A tryptophan, set in a loop just after a run of histidines and lysines, was the most distinctive residue of this site on a translational machinery protein from an Anaerolineales bacterium. The binder was an 89-residue minibinder that faced it with strands and loops.

Target: MTHSLRRIAIWIDQREAIVAVFSGDRLRKEEEIFSDIDQETHHKKWTRNHIQAHKHEHLKHFYEEVVQHFGPADEILILGPGQAKHELHHHVEHHKGLKGKVTAVENVGKMSETELVAHATTFFKLDQHVFQK

Starting binder: QPGKETYEDPNYIVYVDYPLSDDNSLSLNMYADFDLDGLVDAEADLYDANGDGVFEVLEFYAYDEAEREAQLRTMLRAARRIERRILAQ

Backbone model:
Amino acid sequence: MTHSLRRIAIWIDQREAIVAVFSGDRLRKEEEIFSDIDQETHHKKWTRNHIQAHKHEHLKHFYEEVVQHFGPADEILILGPGQAKHELHHHVEHHKGLKGKVTAVENVGKMSETELVAHATTFFKLDQHVFQK
Amino acid sequence: QPGKETYEDPNYIVYVDYPLSDDNSLSLNMYADFDLDGLVDAEADLYDANGDGVFEVLEFYAYDEAEREAQLRTMLRAARRIERRILAQ
Repeated sequence: MTHSLRRIAIWIDQREAIVAVFSGDRLRKEEEIFSDIDQETHHKKWTRNHIQAHKHEHLKHFYEEVVQHFGPADEILILGPGQAKHELHHHVEHHKGLKGKVTAVENVGKMSETELVAHATTFFKLDQHVFQK
Repeated sequence: QPGKETYEDPNYIVYVDYPLSDDNSLSLNMYADFDLDGLVDAEADLYDANGDGVFEVLEFYAYDEAEREAQLRTMLRAARRIERRILAQ
């Protein structure tokens, strides 16, 4: 029996994450995970420092949720436009089963789910026939 | 920890956090106080993929919807000026 490598690609910012899970050459699932950070901080006006403190604590929980959604991994690609990709990378490195599995953290702007899957297929060097639906 | 800048105008202040990065991209987390009462009136997350002063608006929130477009324009102008300061360092 041949073991299929589990590869994860994530596009992330502070408000959402798109997670694509590959087993071998096959896309197994594709999920969007949303942060509710704006609901908590946009209820009333705050000072800058209060907004930043709330975001920090809320985003820690959001990153944990993202990690729980993708589960075990042999290789992880993290993409995104701001600090969230670096913060997620840091968070992942503190998970024992995931430490050392992040292959790249790339600076990219907004991506669709389709764009993420295409980018990840190229990055992971997968058989592209599998993703024609 | 991110770098910090402040854009000050006689009528408003914009606080800017930006990640320290070794590529040409710049991401700005911006918080504007448009009536100088110490409270944030608008927030923006802006992204410039190559440092050319053209920002993608990743997120923008204004507590006063009637002021949304004017405040976004103001924050984009501030972002371009802040970027020039950051890149001159």

Nothing was measured in a laboratory, so every structure and outcome here was computed. Each candidate carried replacements in the binder and was compared with the incumbent, the best design up to that point.

## Candidate 1: position 56

Glu56→Asn changed a strand residue that only grazed the target's Gly109 and Lys110. Predicted binding was unchanged, and the starting design remained the incumbent. Asn56 found no lasting partner, suggesting that the glutamate had contributed little.

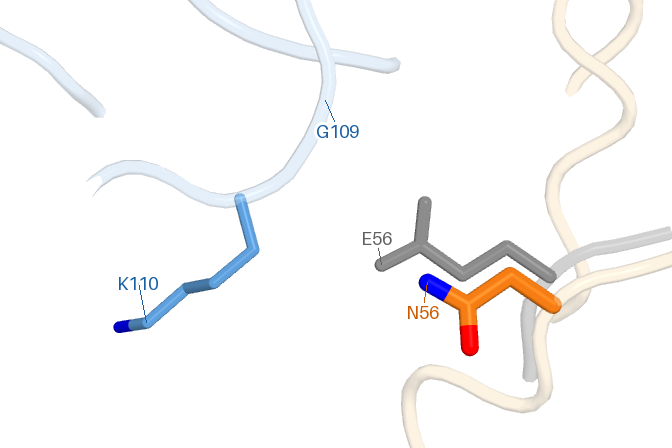
Glu56→Asn beside target Gly109 and Lys110, with the old side chain gray, the new one orange and target residues blue. Throughout, dashed lines are the polar contacts of just the one model drawn; only those that persist from model to model count as bonds in the text.

## Candidate 2: position 31

Tyr31→Phe removed the hydroxyl from a ring that lay against the target's helical Arg48, Ile51 and Gln52 and hydrogen-bonded to Lys55. This made no difference to predicted binding, so the tyrosine stayed. Phenylalanine still rested on Arg48 and Gln52, and the lost contacts were apparently dispensable.

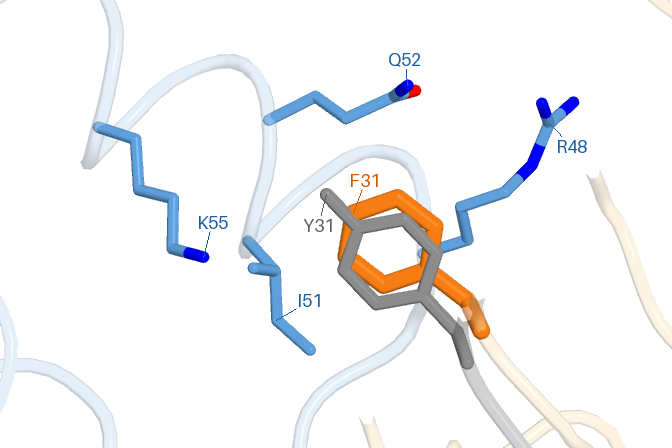
Tyr31→Phe with target Arg48, Ile51, Gln52 and Lys55.

## Candidate 3: position 40

Val40→Met lengthened a loop residue that touched the target's Arg48 and Ile51 and formed a backbone-to-backbone hydrogen bond with Trp46. Predicted binding held steady, and valine was retained. Methionine preserved all these contacts, so its extra length seemed to offer nothing.

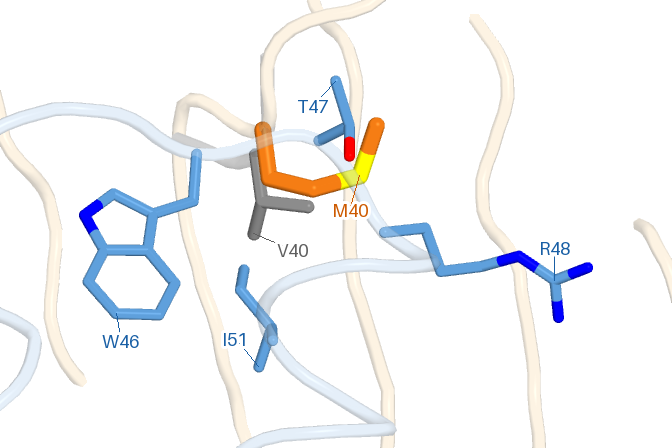
Val40→Met with target Trp46, Thr47, Arg48 and Ile51.

## Candidate 4: positions 56 and 63

In Glu56→Gln + Tyr63→Phe, the glutamate had brushed the target's Gly109 and Lys110. The loop tyrosine had leaned on the target's His42, Lys44 and Lys45 and hydrogen-bonded to the backbone of Thr41 and Lys44.

Predicted binding was stronger, and this became the incumbent. Gln56 remained marginal, while Phe63 kept the packing without the hydrogen bonds. Elsewhere, binder Pro2, Pro19 and Ser21 gained contacts with target Gln83, Gly82 and Asn107, respectively. The binder may have settled differently, but neither replacement could be credited alone.

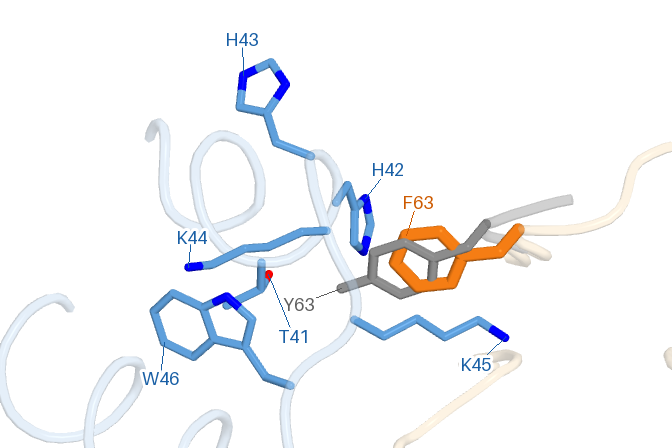
Tyr63→Phe along the target stretch from Thr41 to Trp46.

## Candidate 5: positions 2 and 45

Pro2→Lys + Asp45→Tyr altered strand residues that had, respectively, touched the target's Gln83 and formed a salt bridge with its Arg15. With predicted binding about the same, neither was adopted. Lys2 still reached Gln83, and Tyr45 lay against the target's Asp13 and Gln14. Binder Glu59 picked up a salt bridge to Arg15, perhaps compensating for the one lost.

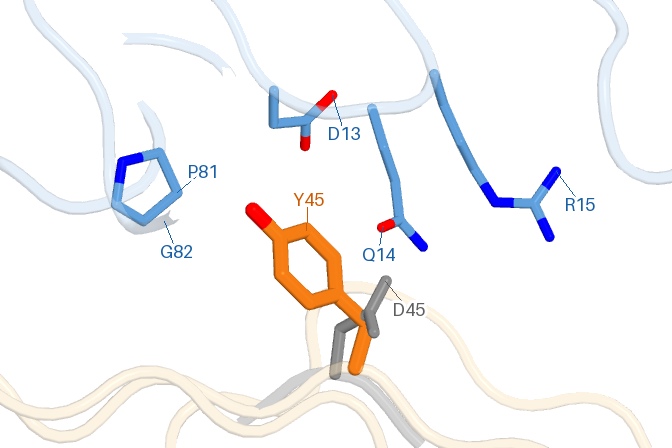
Asp45→Tyr with target Asp13, Gln14, Arg15, Pro81 and Gly82.

## Candidate 6: positions 27 and 31

Ser27→Arg + Tyr31→Phe changed neighbors along one strand. The serine had hydrogen-bonded to the backbone of target Pro81, and the tyrosine had contacted target Arg48, Ile51 and Lys55.

Predicted binding was much weaker, and the pair was discarded. The binder could not be placed reliably, leaving no contacts to interpret. Since Phe31 had been tolerated in the starting design, suspicion fell on the long, charged arginine, though it was never tried alone.

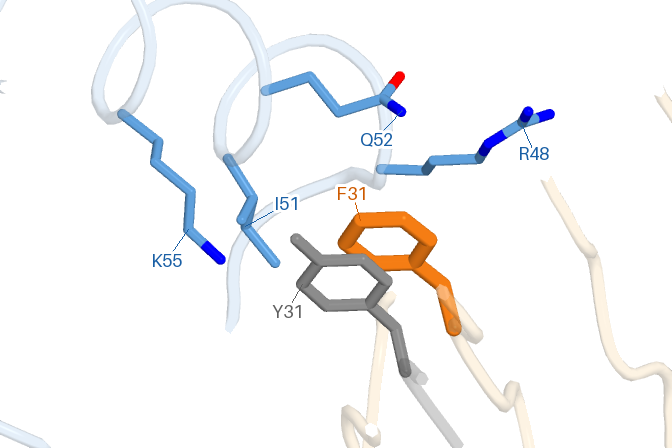
Tyr31→Phe beside target Arg48, Ile51, Gln52 and Lys55.

## Candidate 7: position 39

Leu39→Lys put a charge on a loop residue nestled against the target's Lys45, Trp46 and Thr47. Predicted binding weakened, so leucine stayed. The lysine lost Thr47, and new salt bridges from binder Asp35 and Asp37 to target Lys45 did not make up the difference. A branched hydrocarbon probably suited this already positive loop better than another cation.

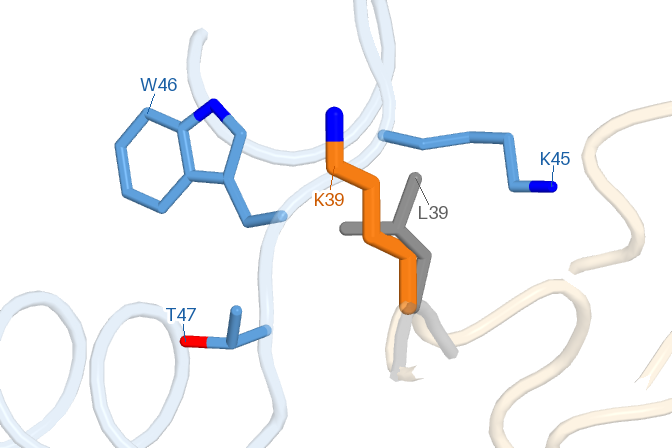
Leu39→Lys with target Lys45, Trp46 and Thr47.

## Candidate 8: position 19

Pro19→Leu replaced a strand proline that sat against the target's Gly82 and Gln83. The result was stronger predicted binding and a new incumbent. Leucine kept those contacts and extended to His86 in the target helix, plausibly covering more surface than the compact proline could.

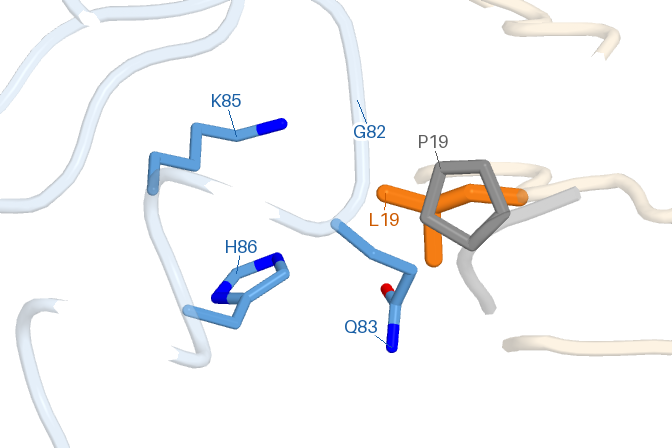
Pro19→Leu with target Gly82, Gln83, Lys85 and His86.

## Candidate 9: position 38

Gly38→Phe added a ring at a loop position that scarcely met the target's Thr47. Predicted binding became far weaker, and glycine was kept. Phe38 was just as peripheral, so the contacts did not explain the loss. Glycine permits backbone angles that other residues resist, and the loop carrying binder Leu39 and Val40 may have needed them.

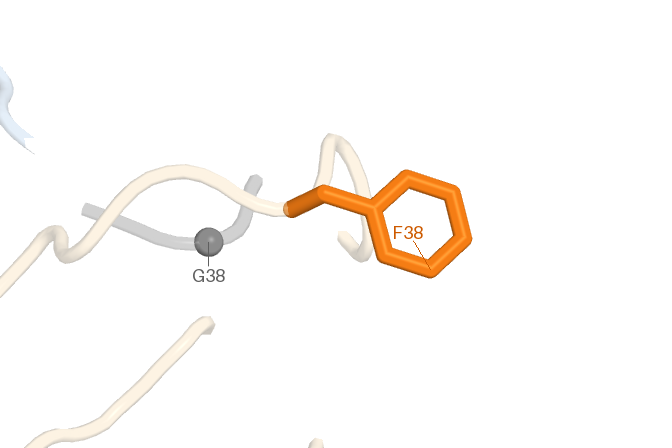
Gly38→Phe, with no target residue near enough to be drawn.

## Candidate 10: position 41

Asp41→Thr neutralized a strand residue that formed a salt bridge with the target's Lys45. Predicted binding was essentially the same, and the incumbent stood. Threonine made no persistent contact, but binder Asp35 paired with the lysine instead, suggesting that nearby acids could substitute for each other.

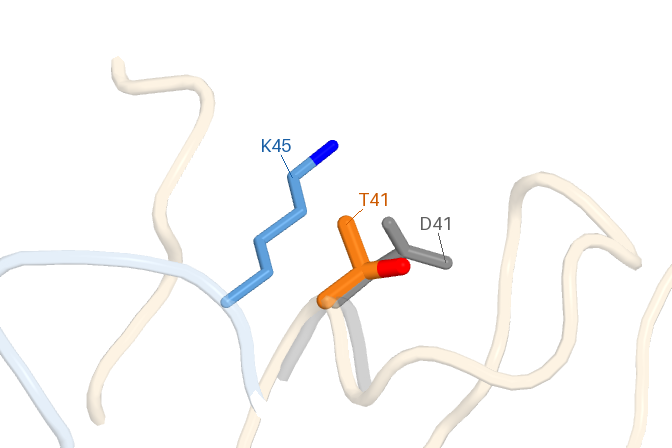
Asp41→Thr beside target Lys45.

## Candidate 11: position 58

Leu58→Ala shortened a strand side chain that rested on the target's Pro81. The candidate had weaker predicted binding and was dropped. Alanine no longer reached the proline, probably leaving its nonpolar ring less well covered.

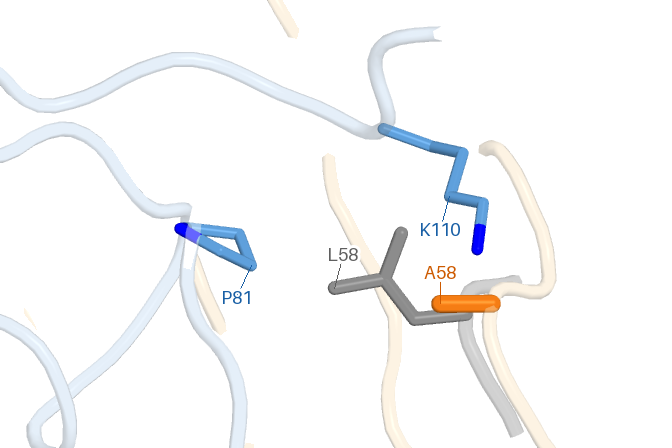
Leu58→Ala with target Pro81 and Lys110.

## Candidate 12: position 63

Phe63→Asp exchanged the ring lying across the target's His42, Lys44 and Lys45 for a small acid. Predicted binding was weaker, so phenylalanine remained. Aspartate formed a salt bridge with Lys45 but gave up the packing, and binder Tyr61 shifted its hydrogen bonding from target His42 to His43. An exposed charge pair seemed a poor trade for a ring against the lysines' hydrocarbon stems.

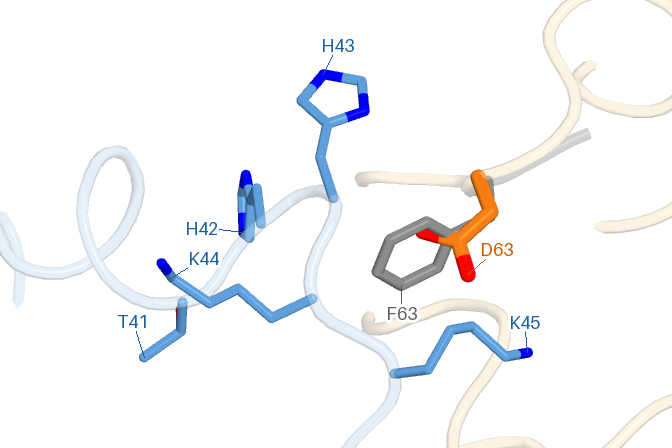
Phe63→Asp along the target stretch from Thr41 to Lys45.

## Candidate 13: positions 39 and 45

Leu39→Thr + Asp45→Glu changed the leucine on the target's Lys45, Trp46 and Thr47 and the aspartate paired with its Arg15. Together they gave weaker predicted binding and were set aside. Thr39 hydrogen-bonded to target Lys45 but, like Lys39 earlier, lost Thr47. Glu45 kept the salt bridge while approaching the like charge of target Asp13. Either change could have been responsible.

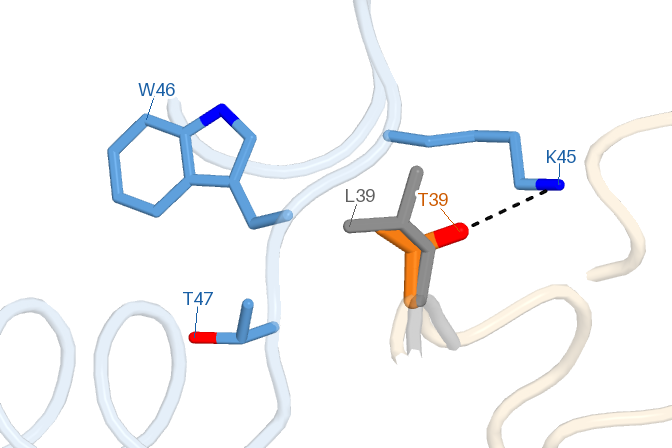
Leu39→Thr with target Lys45, Trp46 and Thr47.

## Candidate 14: position 19

Leu19→Ser placed a small polar residue where leucine had covered the target's Gly82, Gln83 and His86. Predicted binding was much weaker, and leucine stayed. Serine hydrogen-bonded to His86 but lost the packing. Taken with the proline result, this suggested that nonpolar bulk mattered more here than a polar partner.

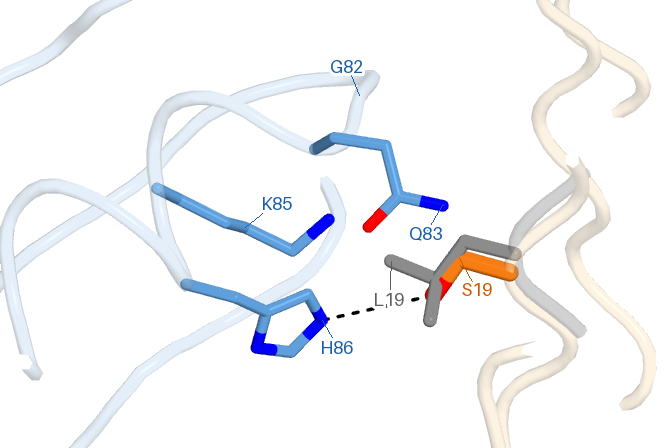
Leu19→Ser with target Gly82, Gln83, Lys85 and His86.

## Candidate 15: position 59

Glu59→Phe replaced a strand acid that lay against the target's Arg15 and close to its Asp38. Predicted binding strengthened, making this the incumbent. The ring kept contact with Arg15 and added target His42. Relief of charge repulsion and broader packing may both have helped.

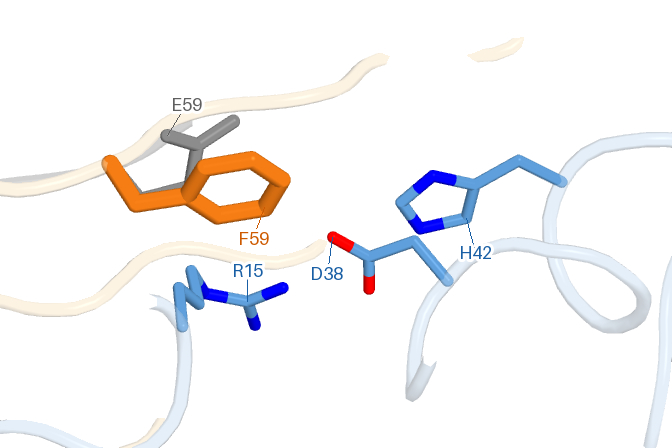
Glu59→Phe with target Arg15, Asp38 and His42.

## Candidate 16: position 59

Phe59→Met swapped the ring on the target's Arg15 and His42 for a flexible chain. Predicted binding stayed level, and phenylalanine was retained. Methionine touched the same residues, implying that the position favored uncharged bulk and did not require aromaticity.

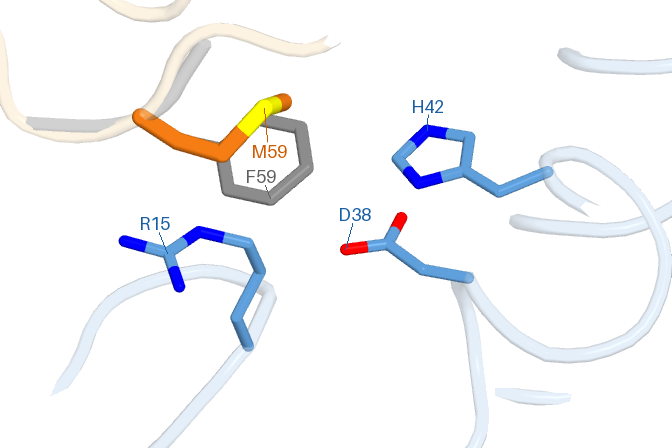
Phe59→Met with target Arg15, Asp38 and His42.

## Candidate 17: positions 29 and 47

Asn29→Gly + Tyr47→Pro changed an asparagine that just reached the target's Gln14 and a tyrosine spread over its Pro81, Val108 and Gly109. Far weaker predicted binding left the incumbent in place. Gly29 had no stable contact, and Pro47 retained only Pro81. Lost coverage was one possible cause, but glycine and proline both tend to destabilize strands, and their effects could not be separated.

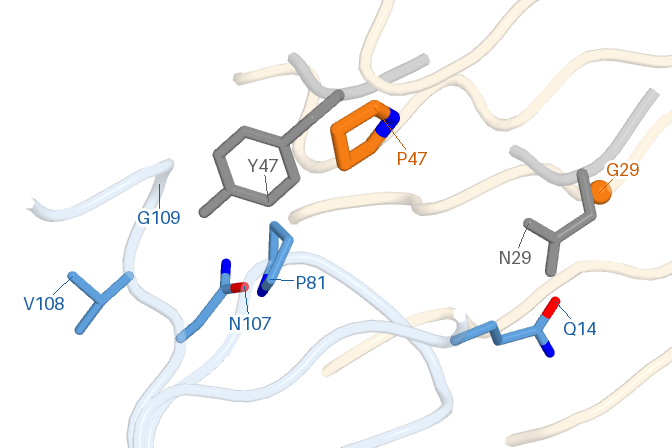
Asn29→Gly + Tyr47→Pro with target Gln14, Pro81, Asn107, Val108 and Gly109.

## Candidate 18: position 58

Leu58→Gln introduced a polar side chain of similar size against the target's Pro81. Predicted binding showed no real change, so leucine was kept. Glutamine still lay on the proline, which alanine had not, suggesting that reach mattered more than strict hydrophobicity.

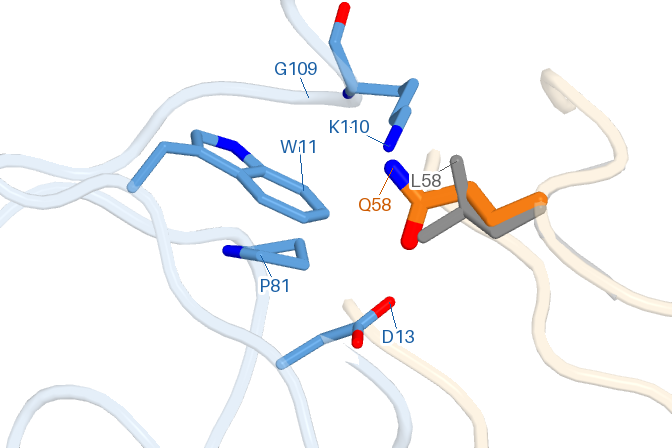
Leu58→Gln with target Trp11, Asp13, Pro81, Gly109 and Lys110.

## The resulting design

The overall best was candidate 15, carrying Pro19→Leu + Glu56→Gln + Glu59→Phe + Tyr63→Phe. Its interface was modelled with confidence, and its predicted binding was much stronger than the starting design's.

Final binder: QPGKETYEDPNYIVYVDYLLSDDNSLSLNMYADFDLDGLVDAEADLYDANGDGVFQVLFFYAFDEAEREAQLRTMLRAARRIERRILAQ

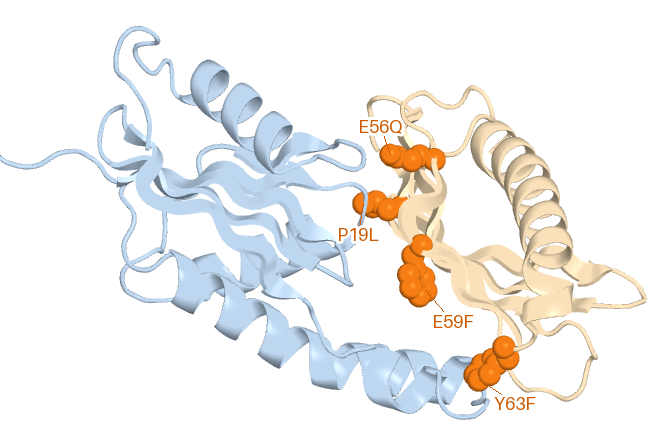
The final complex, with the target pale blue, the binder pale orange and side chains that differ from the start as orange spheres.

## What the target wanted

Although the site was rich in positive charge, the predictions favored uncharged packing at several binder positions. These were leucine at 19 over target Gly82 and Gln83, leucine at 39 along the Trp46 loop, phenylalanine or methionine at 59 against target Arg15 and His42, and a ring at 63 across target His42, Lys44 and Lys45. Position 58 needed enough length to reach target Pro81.

Around these, the final model retained the backbone bond from binder Val40 to target Trp46, binder Tyr31 on the target helix, Tyr61 on target His42, and Tyr47 over target Pro81, Val108 and Gly109. Binder Glu43 and Asp45 paired with target Arg15, though the individual salt bridges that were removed appeared replaceable.

The predictions disfavored trading packing for a lone hydrogen bond or salt bridge, as at binder positions 19 and 63, along with lysine at 39, an acid at 59 and a bulky ring in place of Gly38. Less certainly, because they came in pairs, they also argued against arginine at 27 and against glycine and proline at strand positions 29 and 47.